# Designing a minibinder for a glycosyltransferase

Our target is a glycosyltransferase from Gammaproteobacteria: MRLLSYNDYSDIKEKIITNETGQIVSFVNPFSYYMLKEDKSVSSSIDGFFVDGALLCLMHNIFNKRKVKRISFDFSSIADDFFRFCESHKLIISIIGAKKEELDKALIIFKKRYPLLRLGCCNDGYFGDGDIETIAEKTINSDVVIIAMGAPRQERVALDIYMLNKHRLVITCGGFITQTSIKEEYYNFIVKKTGLRWVQRIIMHKHVRVKVIKTYPRFIIRYIYESINMKIQKRLRS

We start from this minibinder: DDDDLSPEERRERKIDAADAALESFLERFADIADDDDDDDDDDDDRRRRAALLSTLARLLYRLAYYMGASDELIALLAAFA

The two are predicted to dock like this:
């Protein structure tokens, strides 16, 4: 499983413009790292994974000489830059994923924020495996296809879409569409009604705390164990 | 003013503080190595990495403890701290 850096993000953008070869890229975090690493068909077929999340970035940078930076598909990281890049180069973008209502809300936000953005197929993520070829065909003329689903399904859908036309970028964004639709709705509603931005923060933190406690310790222990084991095997070979 | 905090309110404050400390640590230190790629000091790098892991383990221990995580998880985190 190849981990990407910010220089790889710049190279990905340049390859879209030159139209040489396509790429398929995804994002990995502590919740999906081992799920994706263990799926050899996914981990070997995707060109690379950006490191999404501070814990995975920290653990990687502790145990590896080649350092990485956190890169997320969100407005705090690359999302604004990526959409402005697509807008300025008149690229056609398809978006597959999320619930219909969430996708519709996010598209309104994107059209307002990026008024010259060119949209291709925009389809919710609630379709069966038998429908994926039909959905993929609707994206055939897009320069970029963004897959907004949970792992591992988003990576599998991304591969099926990429196999239909390998001369474009297929990129996953996880929950970005859902988060975009929810954050604007909650922020505007709560701030308008109460003026209390801190209430939104408390709600969001409680969900994260449960996920952190259930996942982070197991991830850390396994990451340490595997990193030590790899160092032992490397020393035995030399 | 915490004169009349209930035991549950005090627990919630401790959870919030532990969560904030973990978040702040991760935000500060996850990317710090990206500026030091050419500075590979053997012993200082090893000590710094060990300190980062120890601090991470302690912060997770505190959060898990106040959230009432399982005895197995608390014991495991305490062993790494």
């Amino acid at each position: 499983m190849r981990l990407l850096s910010y220089n790889d993000y710049s190279d990905i953008k340049e390859k879209i413009i030159t139209n040489e070869t396509g790429q398929i890229v995804s994002f990995v975090n502590p919740f999906s790292y081992y799920m994706l690493k263990e799926d050899k068909s996914v981990s070997s077929s995707i060109d690379g994974f950006f490191v999404d999340g501070a814990l995975l970035c920290l653990m990687h940078n502790i145990f590896n000489k080649r350092k990485v930076k956190r890169i997320s598909f969100d407005f705090s990281s690359i999302a604004d830059d990526f959409f402005r890049f697509c807008e300025s180069h008149k690229l056609i973008i398809s978006i597959i994923g999320a619930k219909k209502e969430e996708l519709d809300k996010a598209l309104i936000i994107f059209k307002k924020r990026y008024p010259l953005l060119r949209l291709g197929c925009c389809n919710d993520g609630y379709f069966g495996d038998g429908d994926i070829e039909t959905i993929a065909e609707k994206t055939i003329n897009s320069d970029v296809v963004i897959i907004a689903m949970g792992a591992p399904r988003q990576e599998r859908v991304a591969l099926d879409i990429y196999m239909l036309n390998k001369h474009r970028l297929v990129i996953t964004c996880g929950g970005f569409i859902t988060q975009t639709s929810i954050k604007e709705e909650y922020y505007n509603f709560i701030v308008k009604k109460t003026g209390l931005r801190w209430v939104q923060r408390i709600i969001m933190h409680k969900h994260v705390r449960v996920k952190v406690i259930k996942t982070y310790p197991r991830f850390i222990i396994r990451y340490i164990y595997e990193s030590i084991n790899m160092k032992i095997q490397k020393r035995l070979r030399s | 003013d915490d004169d009349d905090l209930s035991p549950e309110e005090r627990r919630e404050r401790k959870i919030d503080a532990a969560d904030a400390a973990l978040e702040s640590f991760l935000e500060r230190f996850a990317d710090i190595a990206d500026d030091d790629d050419d500075d590979d000091d053997d012993d200082d790098d090893r000590r710094r990495r060990a300190a980062l892991l120890s601090t991470l383990a302690r912060l997770l221990y505190r959060l898990a403890y106040y959230m009432g995580a399982s005895d197995e998880l608390i014991a495991l985190l305490a062993a790494f701290a």

Nobody has measured binding here; every structure and outcome comes from a model's predictions.

## Step 1

We begin with Asp31Tyr, Asp42Ser, Leu60Ala and Leu73Ile in the binder, and by the model the variant is far less likely to bind. Originally, Asp31 makes a salt bridge and a hydrogen bond with target Arg70, Leu60 and Leu73 rest on target Tyr216 and Pro217, and Asp42 has no regular partner. Losing the charge pair may hurt, but the variant cannot be placed reliably, so we cannot check. The start remains our incumbent, the design to beat.

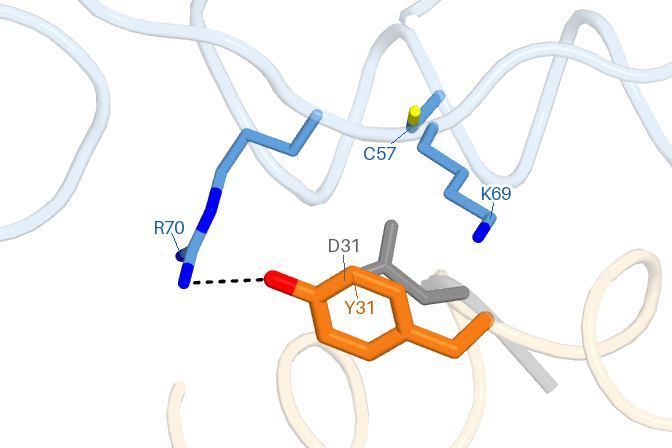
Asp31Tyr is shown beside target Lys69 and Arg70, with the old side chain gray, the new one orange and the target's residues blue. The close-ups each come from a single predicted structure, whose polar contacts are dashed; the text counts only contacts that most of the models share.

## Step 2

Next come Leu26Thr and Leu60Met, which make binding less likely in the model. On the first helix, Leu26 covers target Ala54 and Leu55, whereas the smaller, more polar threonine reaches only Ala54. Binder Asp31 also loses its hydrogen bond to the target's Arg70 backbone. Met60 keeps target Tyr216 and adds Pro217, apparently without making up the difference, so we discard both.

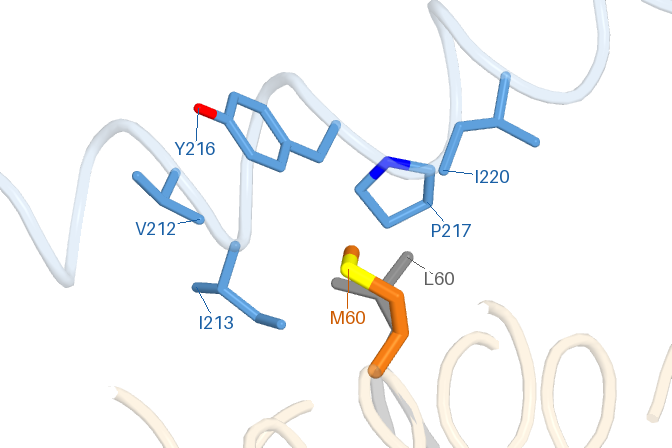
Leu60Met is shown with target Tyr216, Pro217 and Ile220.

## Step 3

With Asp19Pro and Arg49His, the model finds the design far less likely to bind. Asp19 normally pairs with target Arg209, and Arg49 lies against target Ile62. We get no trustworthy new complex, but proline removes a charge and may distort the first helix. The incumbent stays.

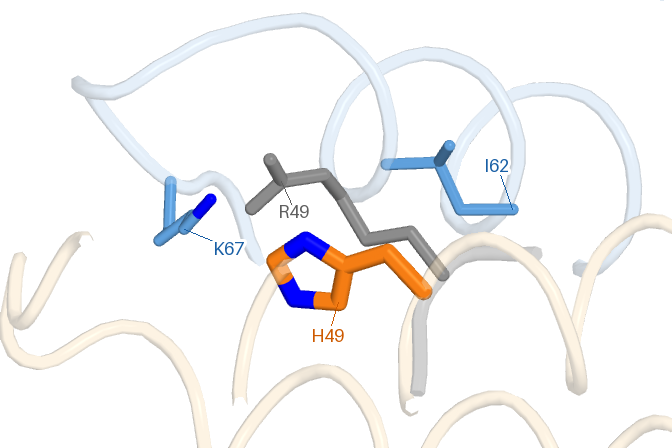
Arg49His is overlaid on the incumbent's pose near target Ile62 and Lys67.

## Step 4

Now take Asp19Glu, Glu23Asp, Leu63Glu and Ala64Thr. Binding becomes much less likely, by the model. The first two mutations preserve negative charges near target Arg209 and His205. Leu63, however, sits on target Ile213, which Ala64 grazes, and a glutamate there plausibly puts charge against a greasy surface. With no dependable new structure, that remains a guess, and we keep none of them.

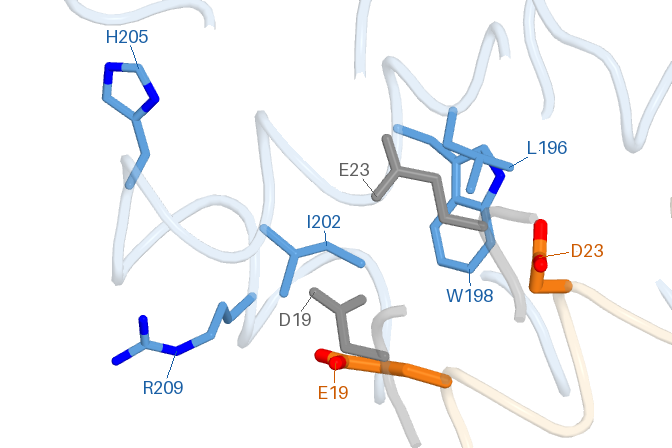
Asp19Glu and Glu23Asp appear with target Ile202, His205 and Arg209.

## Step 5

Glu27Asp and Ile32Tyr give a design that the model considers more likely to bind. The shorter Asp27 retains the salt bridge to target Arg70 and adds a backbone hydrogen bond to it. In the following loop, Ile32 has no consistent partner, while tyrosine lies against target Asn61 and Ile62. Binder Asp31 also picks up target Lys69. Either mutation could be responsible, and both enter the new incumbent.

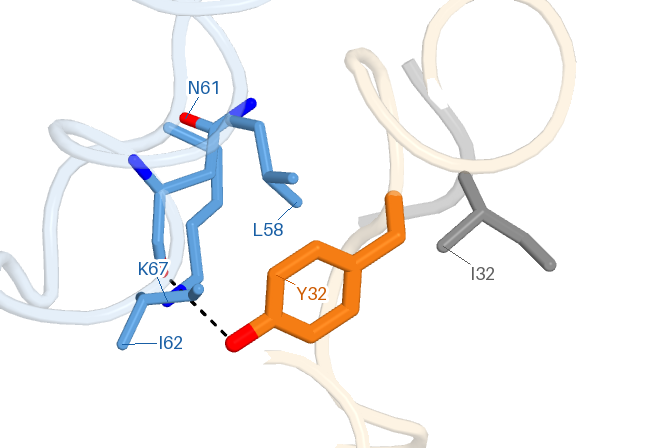
Ile32Tyr is shown with target Leu58, Asn61 and Ile62.

## Step 6

We try Tyr32Met, Leu53Tyr and Leu73Ile, and the prediction is that binding is far less likely. In the incumbent, Tyr32 meets target Asn61 and Ile62, Leu73 meets Pro217, and Leu53 nestles among target Met59, Ile62 and Phe63. Tyrosine may be too bulky for that last site, although the new contacts are uncertain. We drop this variant.

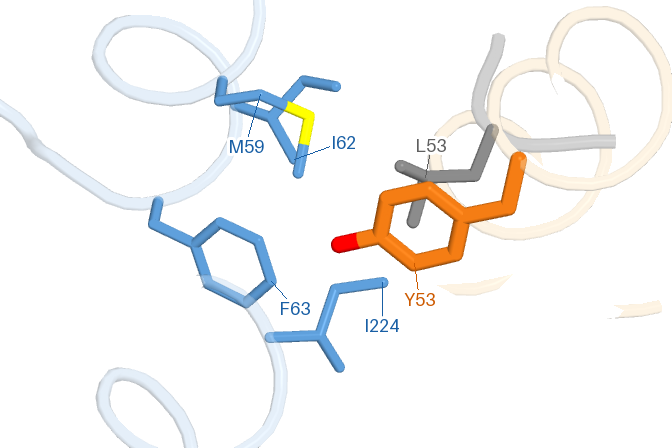
Leu53Tyr appears among target Met59, Ile62, Phe63 and Ile224.

## Step 7

Asp16Pro with Leu52Phe leaves the design much less likely to bind, according to the model. Asp16 supplies a salt bridge to target Arg209, and Leu52 touches target Ile62. No convincing arrangement emerges for the variant. Again, a proline replacing a helical acid is a reasonable suspect, though the larger phenylalanine could contribute. The incumbent holds.

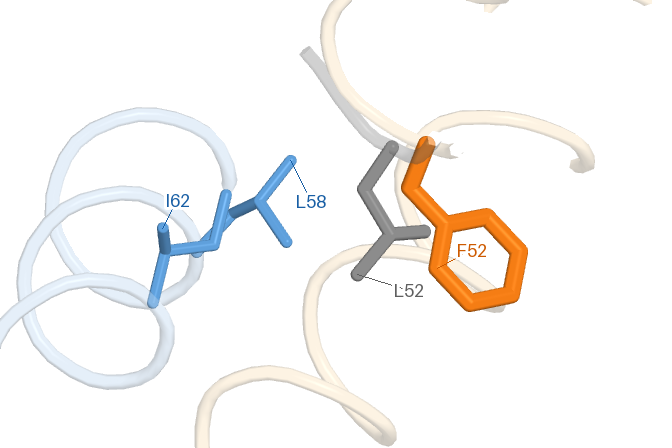
Leu52Phe is superimposed on the incumbent's pose beside target Leu58 and Ile62.

## Step 8

What about Tyr32Met and Ala33Tyr? By the model, this design is about as likely to bind as the incumbent. Met32 gives up target Ile62 and only brushes Asn61, while Tyr33 leans on target Lys67 and Lys69, where alanine hardly reaches Lys67. The loop seems to trade one patch for another, and we carry neither mutation forward.

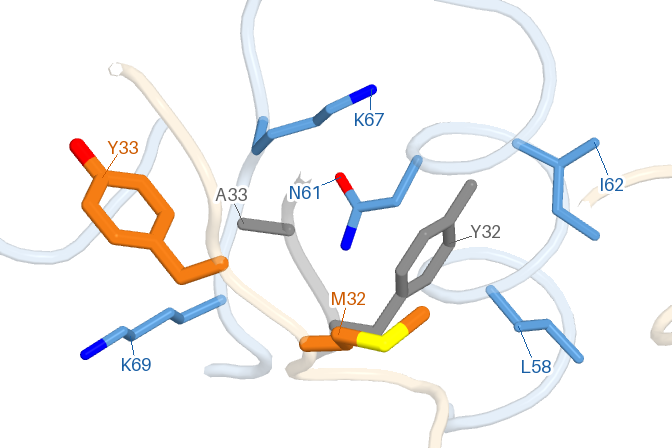
Tyr32Met and Ala33Tyr are shown with target Asn61, Ile62, Lys67 and Lys69.

## Step 9

Leu53Phe and Ala64Asp, both on the second helix, make binding far less likely in the prediction. Leu53 fits against target Met59, Ile62 and Phe63, and Ala64 now rests on target Ile213. The variant has no reliable placement, but two earlier suspects recur: an aromatic ring at position 53 and an acid beside Ile213. We reject the pair.

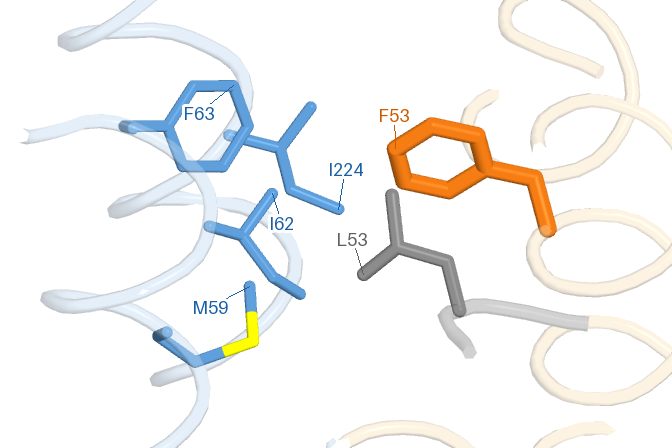
Leu53Phe is drawn with target Met59, Ile62, Phe63 and Ile224.

## Step 10

Here we have Asp39Ile, Arg49Gln and Leu76Lys, and the model rates the result much less likely to bind. Beforehand, Asp39 skims target Lys65, Arg49 contacts Ile62, and Leu76 covers Ile221. A charged lysine may suit that nonpolar spot poorly, but there is no credible new complex to inspect. The incumbent is unchanged.

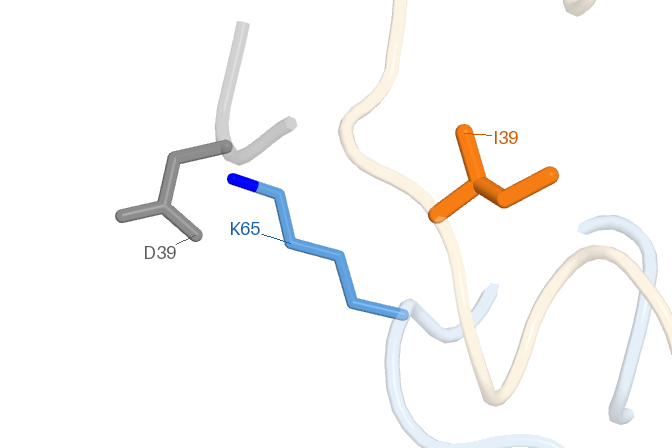
Asp39Ile is overlaid on the incumbent's pose near target Lys65.

## Step 11

With Asp19Trp and Leu73Ile, the design is more likely to bind, by the model. Position 19 surrenders its salt bridge to target Arg209, but the broad tryptophan ring spreads over Val208, Arg209 and Val212. On the third helix, Ile73 keeps target Pro217 and adds Ile213, and binder Phe80 gains target Ile224. The added nonpolar contact appears to outweigh the lost charge pair. This becomes the incumbent, and it suggests that Leu73Ile alone does not explain steps 1 and 6.

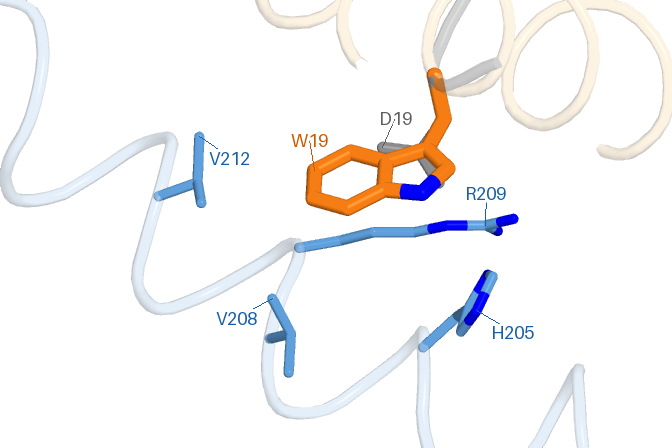
Asp19Trp appears with target Val208, Arg209 and Val212.

## Step 12

We combine Leu26Arg, Leu56Trp, Leu76Tyr and Leu77Val, and binding is predicted to be far less likely. All these leucines face hydrophobic target residues: Leu26 meets Ala54 and Leu55, Leu56 meets Leu55 and Ile220, Leu76 meets Ile221, and Leu77 meets Pro217. Charge at 26 or crowding at 56 could spoil the fit, though the model cannot settle on a new one. We keep the incumbent.

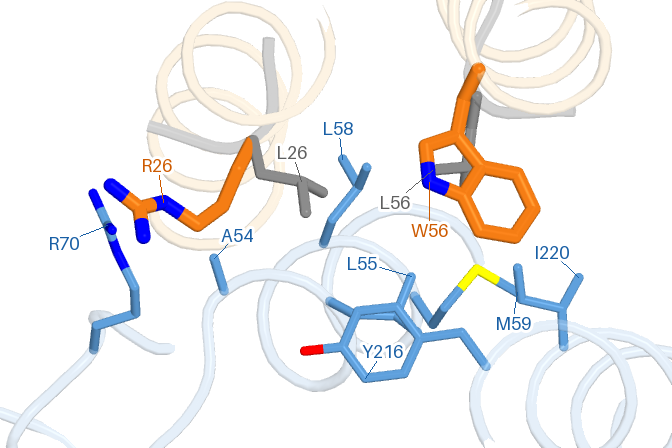
Leu26Arg and Leu56Trp are laid over the incumbent's pose near target Ala54, Leu55 and Ile220.

## Step 13

Phe29Asn, Leu56Val and Ala69Met together make the design more likely to bind in the model's view. In the loop before the third helix, Ala69 scarcely reaches target Ile213, whereas the long, flexible methionine contacts Val210, Ile213 and Lys214. Asn29 settles against target Leu58, which phenylalanine only grazes.

There are losses too. Val56 draws back from target Leu55 and Ile220, and binder Phe25, Leu26 and Tyr32 lose target Leu58, Ala54 and Ile62, respectively. Methionine's reach may compensate, but we cannot separate the effects. All three mutations join the incumbent.

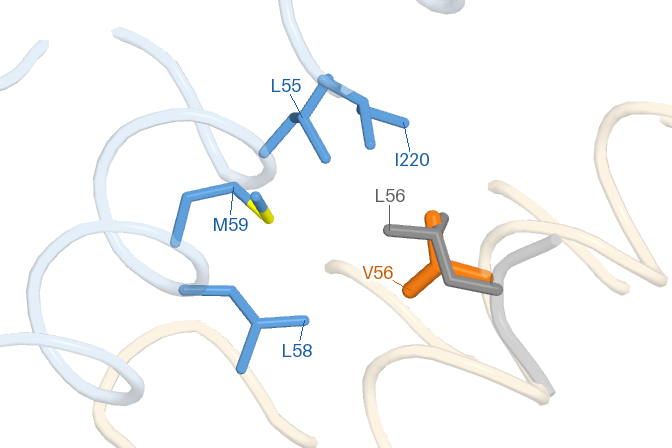
Leu56Val is shown with target Leu55, Leu58, Met59 and Ile220.

## Step 14

Consider Asp27His, Leu60Tyr, Leu76Ala and Leu77Phe. This variant is less likely to bind, the model says. His27 replaces the salt bridge to target Arg70 with a hydrogen bond, and Ala76 lets go of target Ile221. Binder Asp34 loses its salt bridge to target Lys67, and Ala30 its backbone hydrogen bond with target Leu58.

Meanwhile, Tyr60 adds target Val212, Phe77 engages Ile221, and binder Glu72 and Phe80 gain contacts. Perhaps the lost polar interactions matter more than the extra packing. We leave these mutations behind.

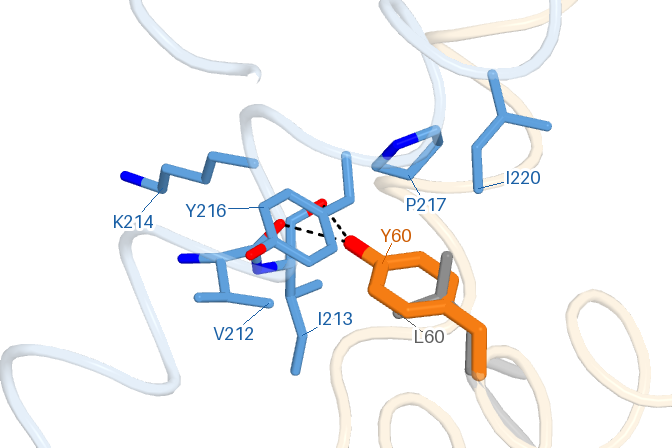
Leu60Tyr appears with target Val212, Tyr216 and Pro217.

## Step 15

Now we make Asp3Glu, Ala33Gly, Asp34Val and Leu60Ala, and the model judges binding more likely. Val34 exchanges a salt bridge to target Lys67 for packing along Lys67, Val68 and Lys69. Gly33 still only brushes Lys67 but may let the loop adjust, and position 3 remains unengaged.

Ala60 withdraws from target Tyr216, while binder Trp19 and Leu22 now reach it, possibly using the vacated room. Trp19 also trades target Val208 for Ile213, Ile15 loses target Arg209, and Ala30 loses its hydrogen bond with target Leu58. We keep the whole set, with no single mutation earning the credit.

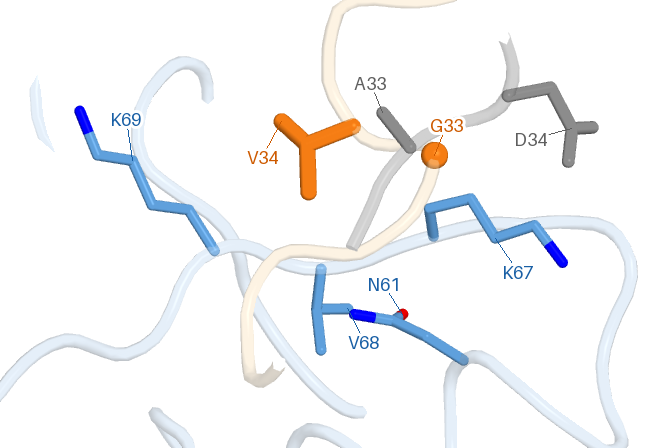
Asp34Val and Ala33Gly are shown near target Lys67, Val68 and Lys69, with the old binder laid onto the new pose.

## What this target wants

Our best design combines steps 5, 11, 13 and 15: DDEDLSPEERRERKIDAAWAALESFLDRNADYGVDDDDDDDDDDDRRRRAALLSTVARLAYRLAYYMGMSDEIIALLAAFA

By the model, it is far more likely to bind than the start, and its interface is predicted with confidence.

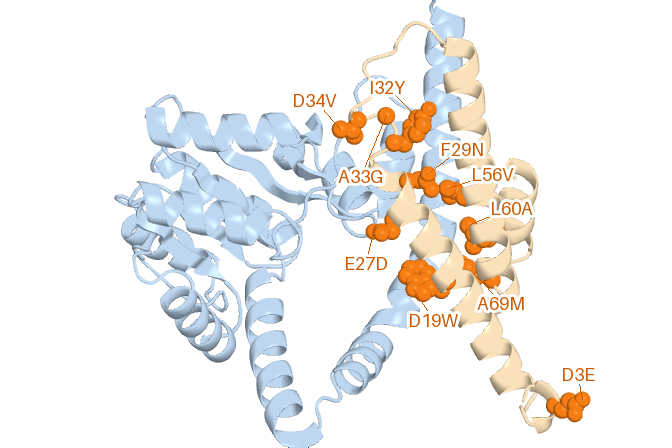
The final complex has the target in pale blue and the binder in pale orange, with side chains that differ from the start as orange spheres.

The predictions favor a broad hydrophobic face against the target's helices. Binder Phe25, Leu26, Ala30, Leu52 and Leu53 cover the target's stretch from Ala54 to Phe63. Binder Trp19, Leu22, Leu63, Met67 and Met69 cover the stretch from Val212 to Arg218, while Ile73, Leu76, Leu77 and Phe80 gather around target Ile221. The preferred combination has a large aromatic at 19 and a long nonpolar chain at 69, with smaller residues accepted at 56 and 60.

At the edges, the favored design keeps acids at 16 and 27 for target Arg209 and Arg70, and Asp31 for the Arg70 backbone. Its loop offers tyrosine at 32 to target Asn61 and valine at 34 to target Lys67 through Lys69.

The predictions argue against prolines in the first helix, charges at the nonpolar positions 26, 63, 64 and 76, and aromatic rings at 53 or 56. Each of those appears only alongside other mutations, so treat them as cautions that have not been tested individually.